Mutating a nanobody against the acyl-coenzyme A thioesterase THEM4

The target, a bacterial THEM4 (possibly one domain of the protein): MSEWIDDGYCIACGENNPIGMHLKFEAVGEGIEAKYAFPREFQGYSNMAHGGMIALLLDEIMVNLPWKKYNTPVVSADIRIKLKKPIMTGEPVRARAWFVKEKSRVFIVKSEVLLEKDGTIAAEGEALCVKVDGKKTGI

The starting nanobody: QVQLQESGGGLVQPGGSLRLSCAASGFPLSQYATRWYRQAPGEEREFVAFISWNGDNTNYADSVKGRFTISRDNGKNTLYLQMNSLKPEDTAVYFCVAMDGKRVFSWGQGTQVTVSS

Structure prediction before any mutation:
Amino acid sequence: MSEWIDDGYCIACGENNPIGMHLKFEAVGEGIEAKYAFPREFQGYSNMAHGGMIALLLDEIMVNLPWKKYNTPVVSADIRIKLKKPIMTGEPVRARAWFVKEKSRVFIVKSEVLLEKDGTIAAEGEALCVKVDGKKTGI
Amino acid sequence: QVQLQESGGGLVQPGGSLRLSCAASGFPLSQYATRWYRQAPGEEREFVAFISWNGDNTNYADSVKGRFTISRDNGKNTLYLQMNSLKPEDTAVYFCVAMDGKRVFSWGQGTQVTVSS
Repeated sequence: MSEWIDDGYCIACGENNPIGMHLKFEAVGEGIEAKYAFPREFQGYSNMAHGGMIALLLDEIMVNLPWKKYNTPVVSADIRIKLKKPIMTGEPVRARAWFVKEKSRVFIVKSEVLLEKDGTIAAEGEALCVKVDGKKTGI
Repeated sequence: QVQLQESGGGLVQPGGSLRLSCAASGFPLSQYATRWYRQAPGEEREFVAFISWNGDNTNYADSVKGRFTISRDNGKNTLYLQMNSLKPEDTAVYFCVAMDGKRVFSWGQGTQVTVSS
């Protein structure tokens, strides 16, 4: 049986992708968090993290929550991102994700990126995460 | 530095029981969801069981439901697999795995389980 295998090359969390974000996720309460600082290589306008890289952070943490809590692979069927404040390259941030609703075939997951310096919410995400067929996961 | 080490494998008769242990060193197992996998010669590696980082959620492959029980003791930094009513088709090398979300954080070295009369 084939399974959905992480080969280490994921752009967001893959250890073997030399240009990846190399995200790590910590369990906190009923959710997960990731600490990060966007390097210059991921800037959009000068000294600002690219909005697409912020969206990638939010998407990845939301996808990893079902994996971490339930061993459930998901695909993001709908992702909504709100970019509220700029994040500077090099600025420490913390991403967090949590379930809003857990249904038989889907999860509704929310996420935030906070500036470490003062807790300001710089970005928000919401995703409809659709469970992948269990037989195809091997997990 | 970071290591998962299985123990408790061996030879057992059909219908028998074994308990596998997986000791984690160099990191706190409590931060990771964990799994048991197995691989028989000439076959693909197969999921056996999952347990969430705090023990609240488990799931099992259909082939082992009702016979195997995964558990963890975060105070001892150890994952367990209780295997009952063993069958010849359970013969395999069993691996524990720590997961950081969808990503494999660390694999164990494997322990052989052989179910034979």

The site centers on a helical stretch of the target that includes Glu60, Asn64, Trp67, Lys68, Lys69 and Tyr70, followed by Asn71 in a loop. Around it lie the segment from Phe25 to Ile32, loop residues such as Asp6 and Cys13, and Ile139 at the end of the chain. Numbering runs straight along each sequence, so the nanobody positions follow no antibody scheme.

Every structure here is a prediction, and every binding outcome is computed from those models rather than measured. Each variant is made from the best design so far, called the reference, and compared with it. The starting nanobody is the first reference.

The first variant changes arginine 103 to glycine in CDR3, and predicted affinity falls sharply. The arginine lies against the target's Asp6, Cys13, Glu15 and Lys24, forming a salt bridge with Glu15 despite the nearby positive charge of Lys24. With glycine, the nanobody has no reliable modelled pose. Losing a long cationic side chain beside acidic residues is the likely cause, and glycine may also loosen the loop.

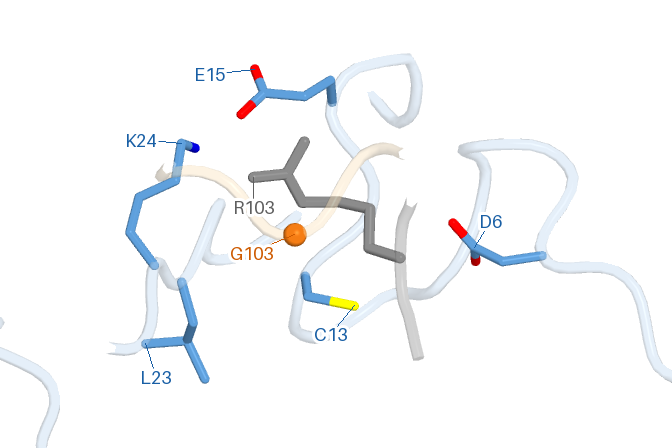
Arginine 103 to glycine, laid onto the earlier pose near target Asp6, Cys13, Glu15 and Lys24, with the old side chain gray, the new residue orange and the target's residues blue. Dashes in these pictures mark polar contacts in a single prediction; the text goes by what most predictions agree on, which may be fewer bonds.

Glycine 101 to serine, also in CDR3, is predicted to improve binding. Glycine only grazes the target's Asn64, Trp67 and Lys68, whereas serine hydrogen bonds to Asn64, rests against Lys68 and bonds to Asn71 through its backbone. Contacts shift elsewhere too: the nanobody's Trp53 gains one with target Gly31, while its Phe50 loses one with target Lys69. A small polar side chain seems to suit this arrangement, and the variant becomes the reference.

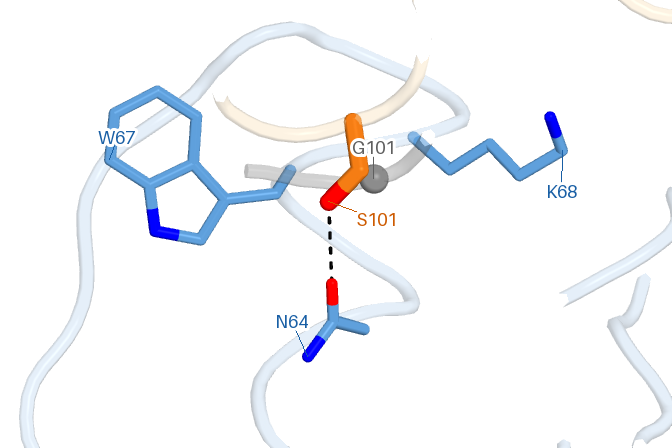
Glycine 101 to serine, with target Asn64, Trp67 and Lys68.

Changing glutamine 31 to threonine in CDR1 gives a much poorer predicted binder. Glutamine packs against the target's Glu26 and Ala27 and hydrogen bonds to the Ala27 backbone, while its own backbone bonds to target Lys68. The threonine variant cannot be placed on the target with confidence. Threonine is polar too, but probably too short to make the same bond to Ala27.

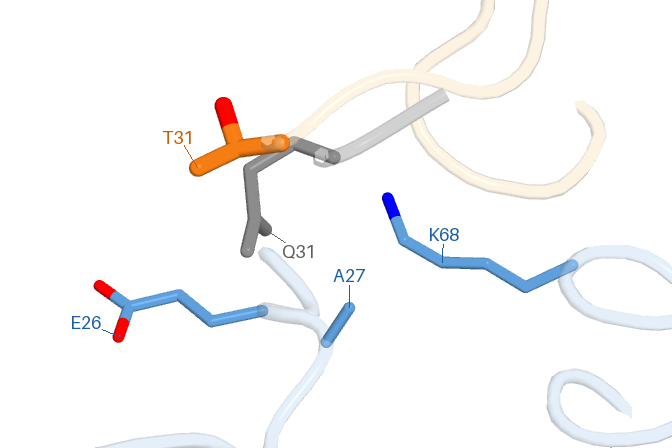
Glutamine 31 to threonine, with target Glu26, Ala27 and Lys68.

With asparagine 54 to glutamate in CDR2, predicted affinity drops steeply. The neutral amide of asparagine hydrogen bonds to the target's Glu30. Glutamate yields no dependable pose, plausibly because it replaces a hydrogen bond donor with a negative charge facing another negative charge. The reference stays as it is.

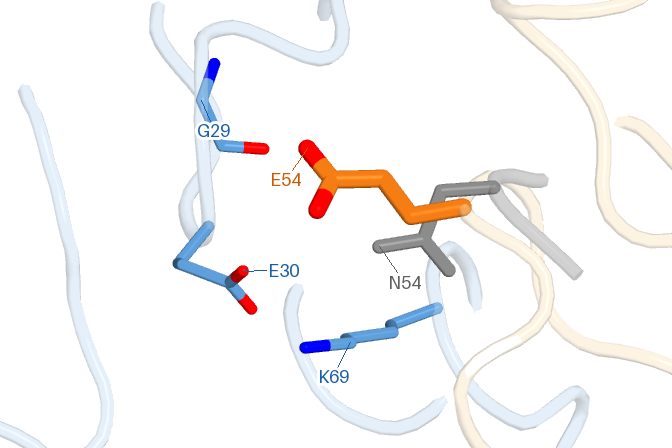
Asparagine 54 to glutamate, with target Gly29, Glu30 and Lys69.

Serine 101 to leucine is predicted to impair binding. Leucine packs against the target's Phe25, Asn64, Trp67 and Lys68 and keeps the backbone bond to Asn71, but it cannot make serine's hydrogen bond to Asn64. Next door, the nanobody's Lys102 loses its salt bridge with target Glu60, and its Arg103 trades a bond to the target's Cys13 backbone for a salt bridge with Glu15. The extra bulk appears to buy packing at the cost of displacing the loop.

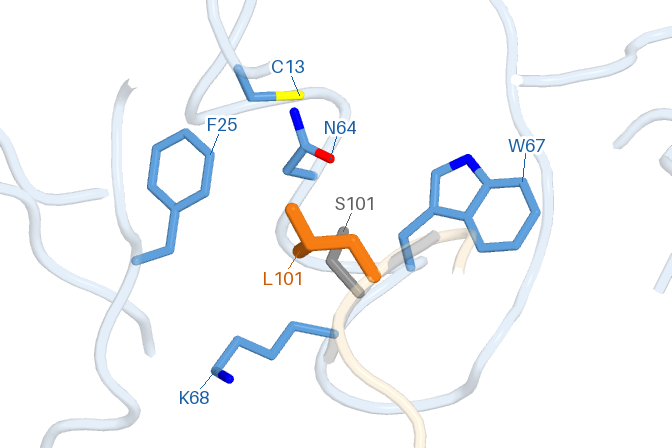
Serine 101 to leucine, with target Cys13, Phe25, Asn64, Trp67 and Lys68.

Aspartate 56 to glutamate in CDR2 makes a far poorer predicted binder. The aspartate forms a salt bridge with the target's Lys69 while sitting close to the like charge of Glu30. Glutamate keeps the charge, yet no trustworthy pose emerges. Its extra methylene may put the carboxylate in a worse spot between those residues.

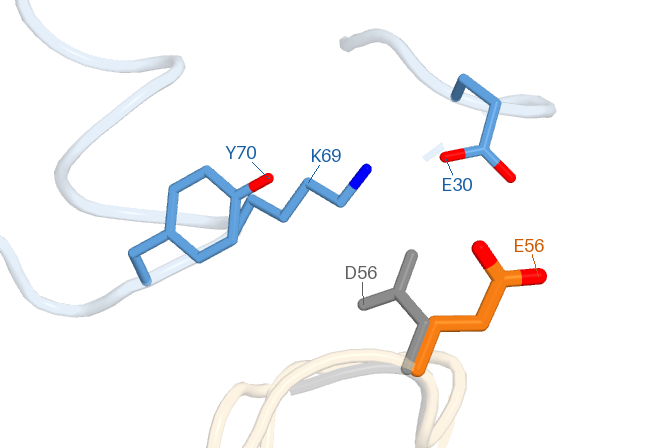
Aspartate 56 to glutamate, with target Glu30, Lys69 and Tyr70.

Aspartate 56 to methionine is predicted to impair binding severely. A neutral side chain would relieve any repulsion from the target's Glu30, but it also gives up the salt bridge to Lys69, and the placement of the nanobody is again uncertain. Together, the two substitutions suggest that this position needs both the negative charge and the short length of aspartate.

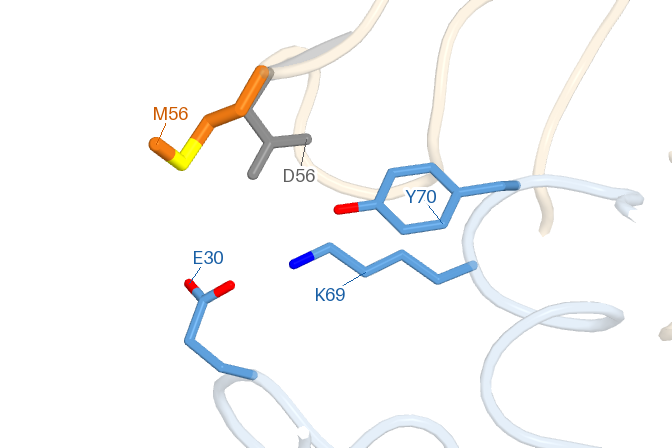
Aspartate 56 to methionine, with target Glu30, Lys69 and Tyr70.

For phenylalanine 50 to valine, at the start of CDR2, predicted affinity rises. The aromatic ring packs against the target's Tyr70 and Asn71, which valine hardly reaches. In exchange, the nanobody's Ala33 now packs against target Asn71, and its Trp53 gains a backbone-to-backbone hydrogen bond with target Lys69. The ring may have been a spacer that kept its neighbors from settling onto the helix end. This variant, carrying Val50 and Ser101, is the new reference.

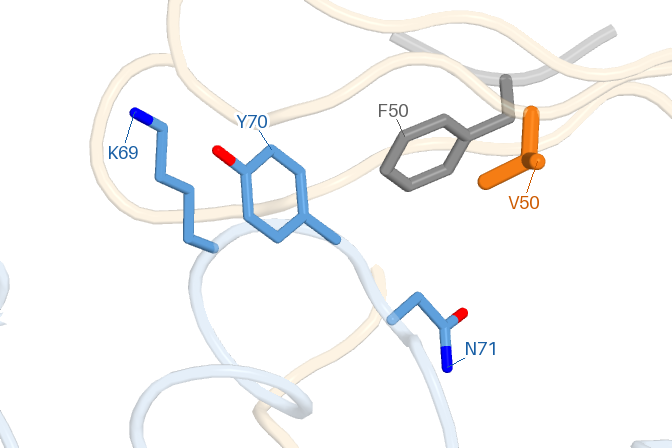
Phenylalanine 50 to valine, with target Lys69, Tyr70 and Asn71.

Glutamine 31 to threonine, now on the Val50 background, is a poorer predicted binder than the reference. This time the contacts can be read. Threonine still touches the target's Ala27, but the packing on Glu26 and the hydrogen bonds to Ala27 and Lys68 are gone. The nanobody's Trp53 also loses contact with target Gly31. That supports the idea that glutamine's reach matters.

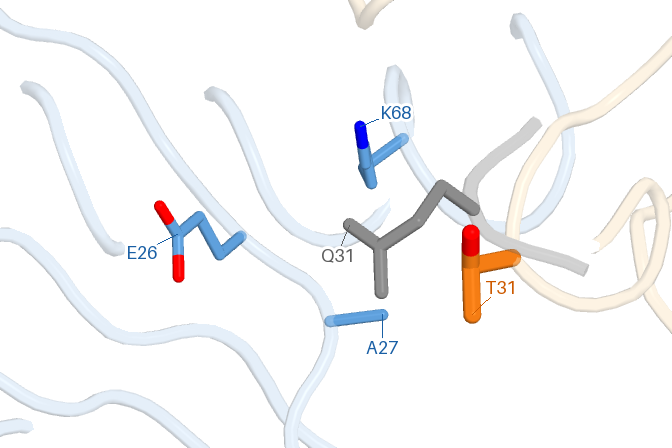
Glutamine 31 to threonine on the Val50 background, with target Glu26, Ala27 and Lys68.

Serine 101 to glycine, which restores the starting residue, is predicted to improve binding. Serine's hydrogen bond to the target's Asn64 and its packing on Lys68 disappear, and glycine makes a backbone hydrogen bond to Asn71. The contacts alone do not explain the gain. Serine was favored alongside Phe50 and glycine is favored alongside Val50, so the preference may depend on how the nanobody is seated. The reference now has Val50 and Gly101.

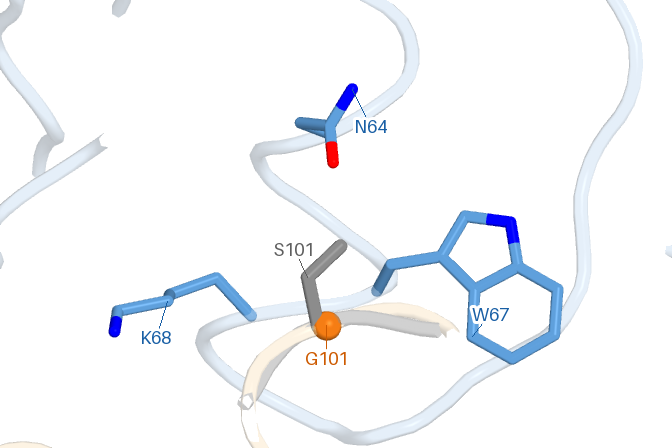
Serine 101 to glycine, with target Asn64, Trp67 and Lys68.

Predicted affinity falls a long way with arginine 103 to leucine. In the current reference, the arginine forms a salt bridge with the target's Asp6 and a hydrogen bond to the Cys13 backbone. Leucine can do neither and merely brushes Asp6. Since glycine also fared badly, bulk alone seems insufficient, and the charged, hydrogen-bonding tip is probably what counts.

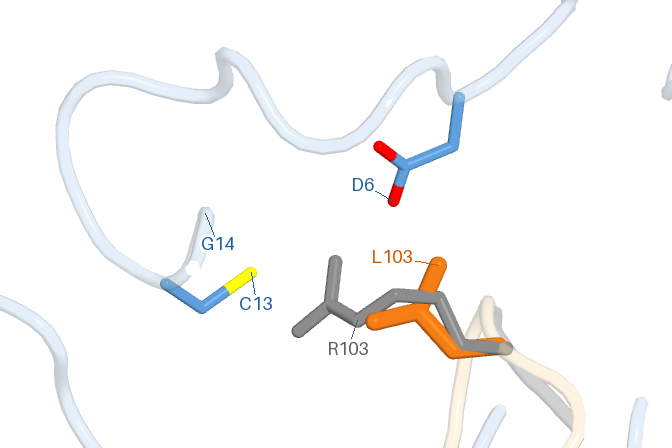
Arginine 103 to leucine, with target Asp6, Cys13 and Gly14.

The variant with threonine 34 to proline in CDR1 is a much poorer predicted binder. Neither residue makes a lasting contact with the target, and the only gain is some packing of the nanobody's Arg35 on target Asn71, so the interface offers no explanation. Proline restricts the backbone and lacks an amide hydrogen, which could disturb the strand that positions the nanobody's Ala33 and Arg35.

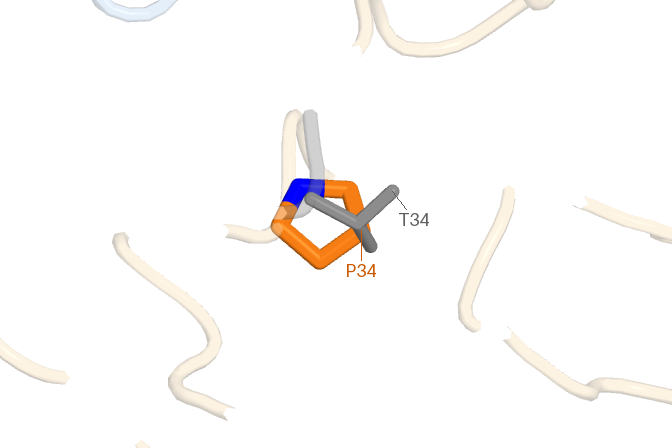
Threonine 34 to proline, with no target residue close enough to be drawn.

Glutamine 31 to asparagine lowers predicted affinity. Asparagine offers the same amide on a side chain one carbon shorter. It keeps the packing against the target's Ala27 but loses the hydrogen bonds to the Ala27 backbone and to Lys68, much as threonine did. The right functional group apparently helps only at the right length.

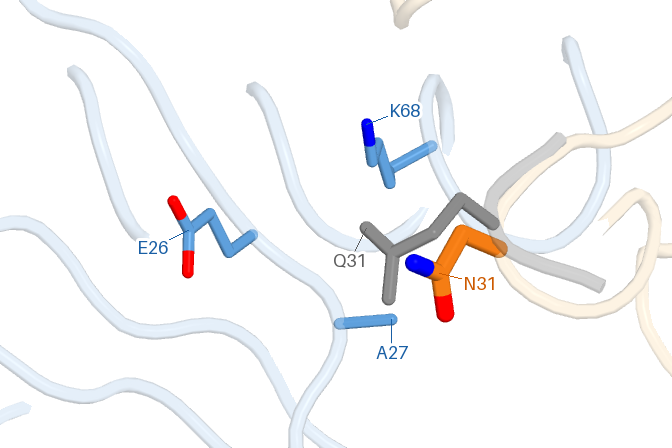
Glutamine 31 to asparagine, with target Glu26, Ala27 and Lys68.

Glycine 101 to alanine leaves predicted affinity about the same. The backbone hydrogen bond to the target's Asn71 persists, and the new methyl group packs against Trp67 and Lys68. There seems to be room for a methyl but no clear reward for it, so the reference keeps glycine.

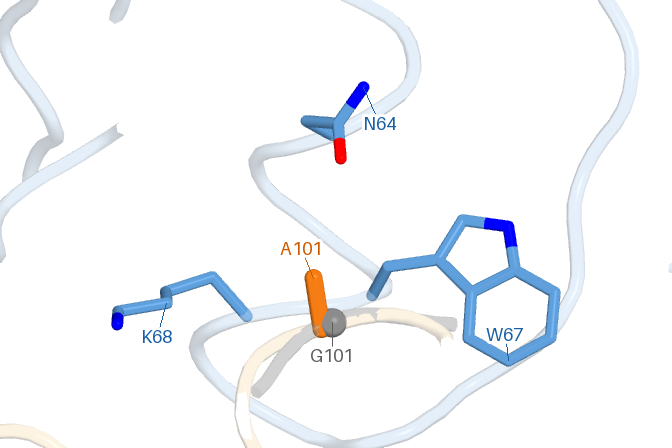
Glycine 101 to alanine, with target Asn64, Trp67 and Lys68.

Glycine 101 to valine is predicted to impair binding greatly. Valine keeps the backbone bond to the target's Asn71 and packs against Asn64, Trp67 and Lys68, so no lost contact accounts for the result. A side chain that branches so near the backbone may crowd the helix or strain the CDR3 loop. As with leucine here, touching more of the target does not make a better predicted binder.

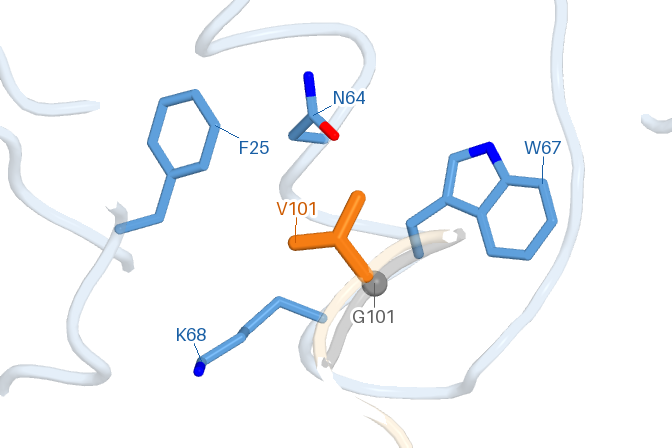
Glycine 101 to valine, with target Phe25, Asn64, Trp67 and Lys68.

Mutating arginine 35 to serine in CDR1 brings a large fall in predicted affinity. Arginine hydrogen bonds to the target's Asn71, while serine makes no consistent target contact, presumably because it is too short. New packing between the nanobody's Trp107 and target Ile139 does not make up the difference.

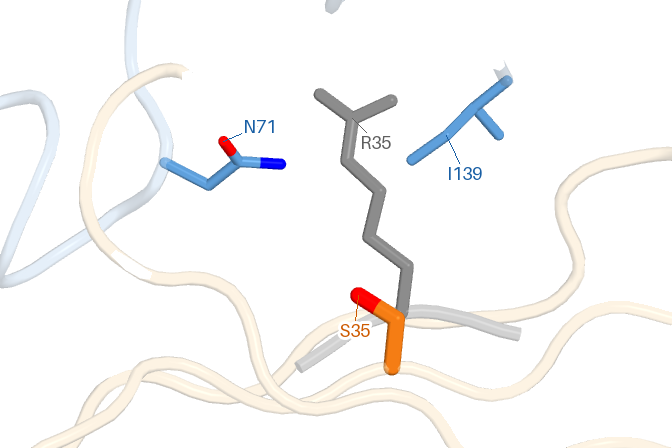
Arginine 35 to serine, with target Asn71 and Ile139.

Aspartate 100 to methionine in CDR3 produces a far poorer predicted binder. The aspartate forms a salt bridge with the target's Lys68, and methionine finds no stable contact to replace it, although the nanobody's Arg103 gains a hydrogen bond to the backbone of target Asp6. This lysine seems better served by a countercharge than by a flexible hydrophobic chain.

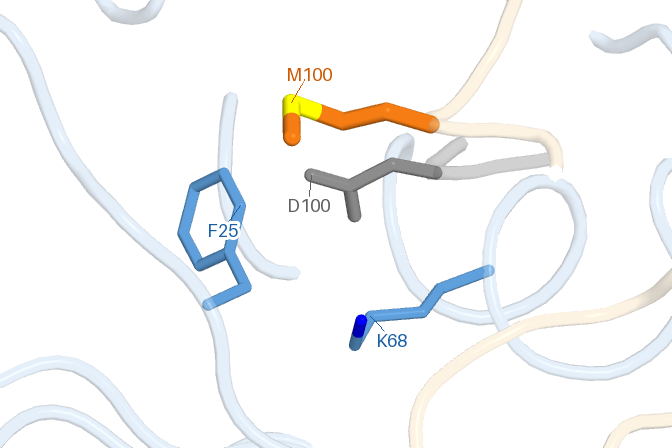
Aspartate 100 to methionine, with target Phe25 and Lys68.

Alanine 33 to serine in CDR1 is predicted to impair binding badly. Alanine's methyl packs against the target's Asn71, whereas serine only skims Trp67, Lys68, Lys69 and Asn71. A hydroxyl in a close-fitting spot can be costly if it sheds water without finding a hydrogen bond partner, which may be what happens here.

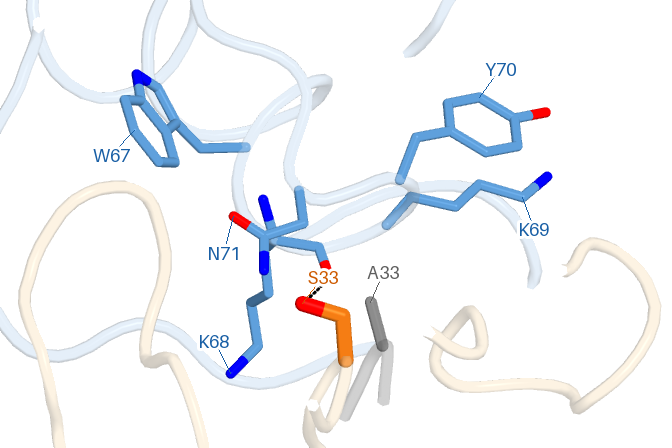
Alanine 33 to serine, with target Trp67, Lys68, Lys69, Tyr70 and Asn71.

The best design overall is the reference with Val50 and Gly101. Because position 101 returned to glycine, it differs from the start only by phenylalanine 50 to valine. It is a far better predicted binder than the starting nanobody, and its interface is modelled with confidence.

Its sequence: QVQLQESGGGLVQPGGSLRLSCAASGFPLSQYATRWYRQAPGEEREFVAVISWNGDNTNYADSVKGRFTISRDNGKNTLYLQMNSLKPEDTAVYFCVAMDGKRVFSWGQGTQVTVSS

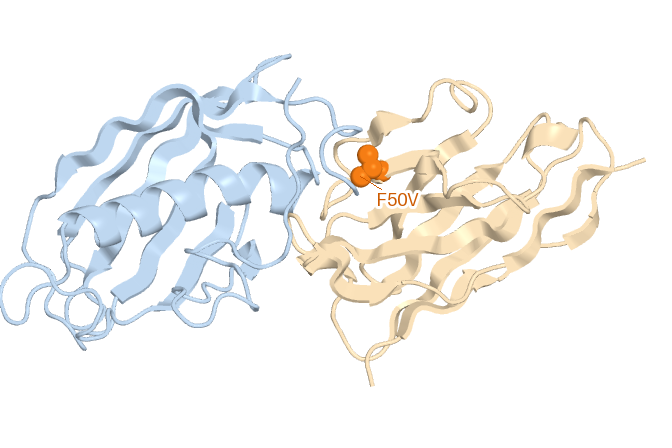
The whole final complex, with the target pale blue, the nanobody pale orange and Val50, the side chain that differs from the start, as orange spheres.

For this target, the predictions favor a nanobody that fits closely around the helix end at Lys68 to Asn71 and matches the surrounding charges. On the nanobody, that means aspartates at 56 and 100 for the target's Lys69 and Lys68, and arginine at 103 for its Asp6 and the Cys13 backbone. The favored hydrogen bond donors are glutamine at 31 for the target's Ala27 backbone, arginine at 35 for its Asn71, and asparagine at 54 for its Glu30. The nanobody's Trp53 packs broadly across the target's Ala27, Glu30 to Ile32, Lys68 and Lys69, and its Lys102 pairs with target Glu60, though neither was tested by mutation.

Where the surfaces come close, the predictions favor small nanobody residues: alanine at 33, valine over phenylalanine at 50, and glycine or alanine at 101 once Val50 is present. They argue against larger hydrophobic side chains at 101, a hydroxyl at 33, proline at 34, an acid at 54, and hydrophobic replacements for the charges at 56, 100 and 103. They also disfavor changing the length of a well-placed polar side chain, as at 31 and 56, even when its chemistry is preserved.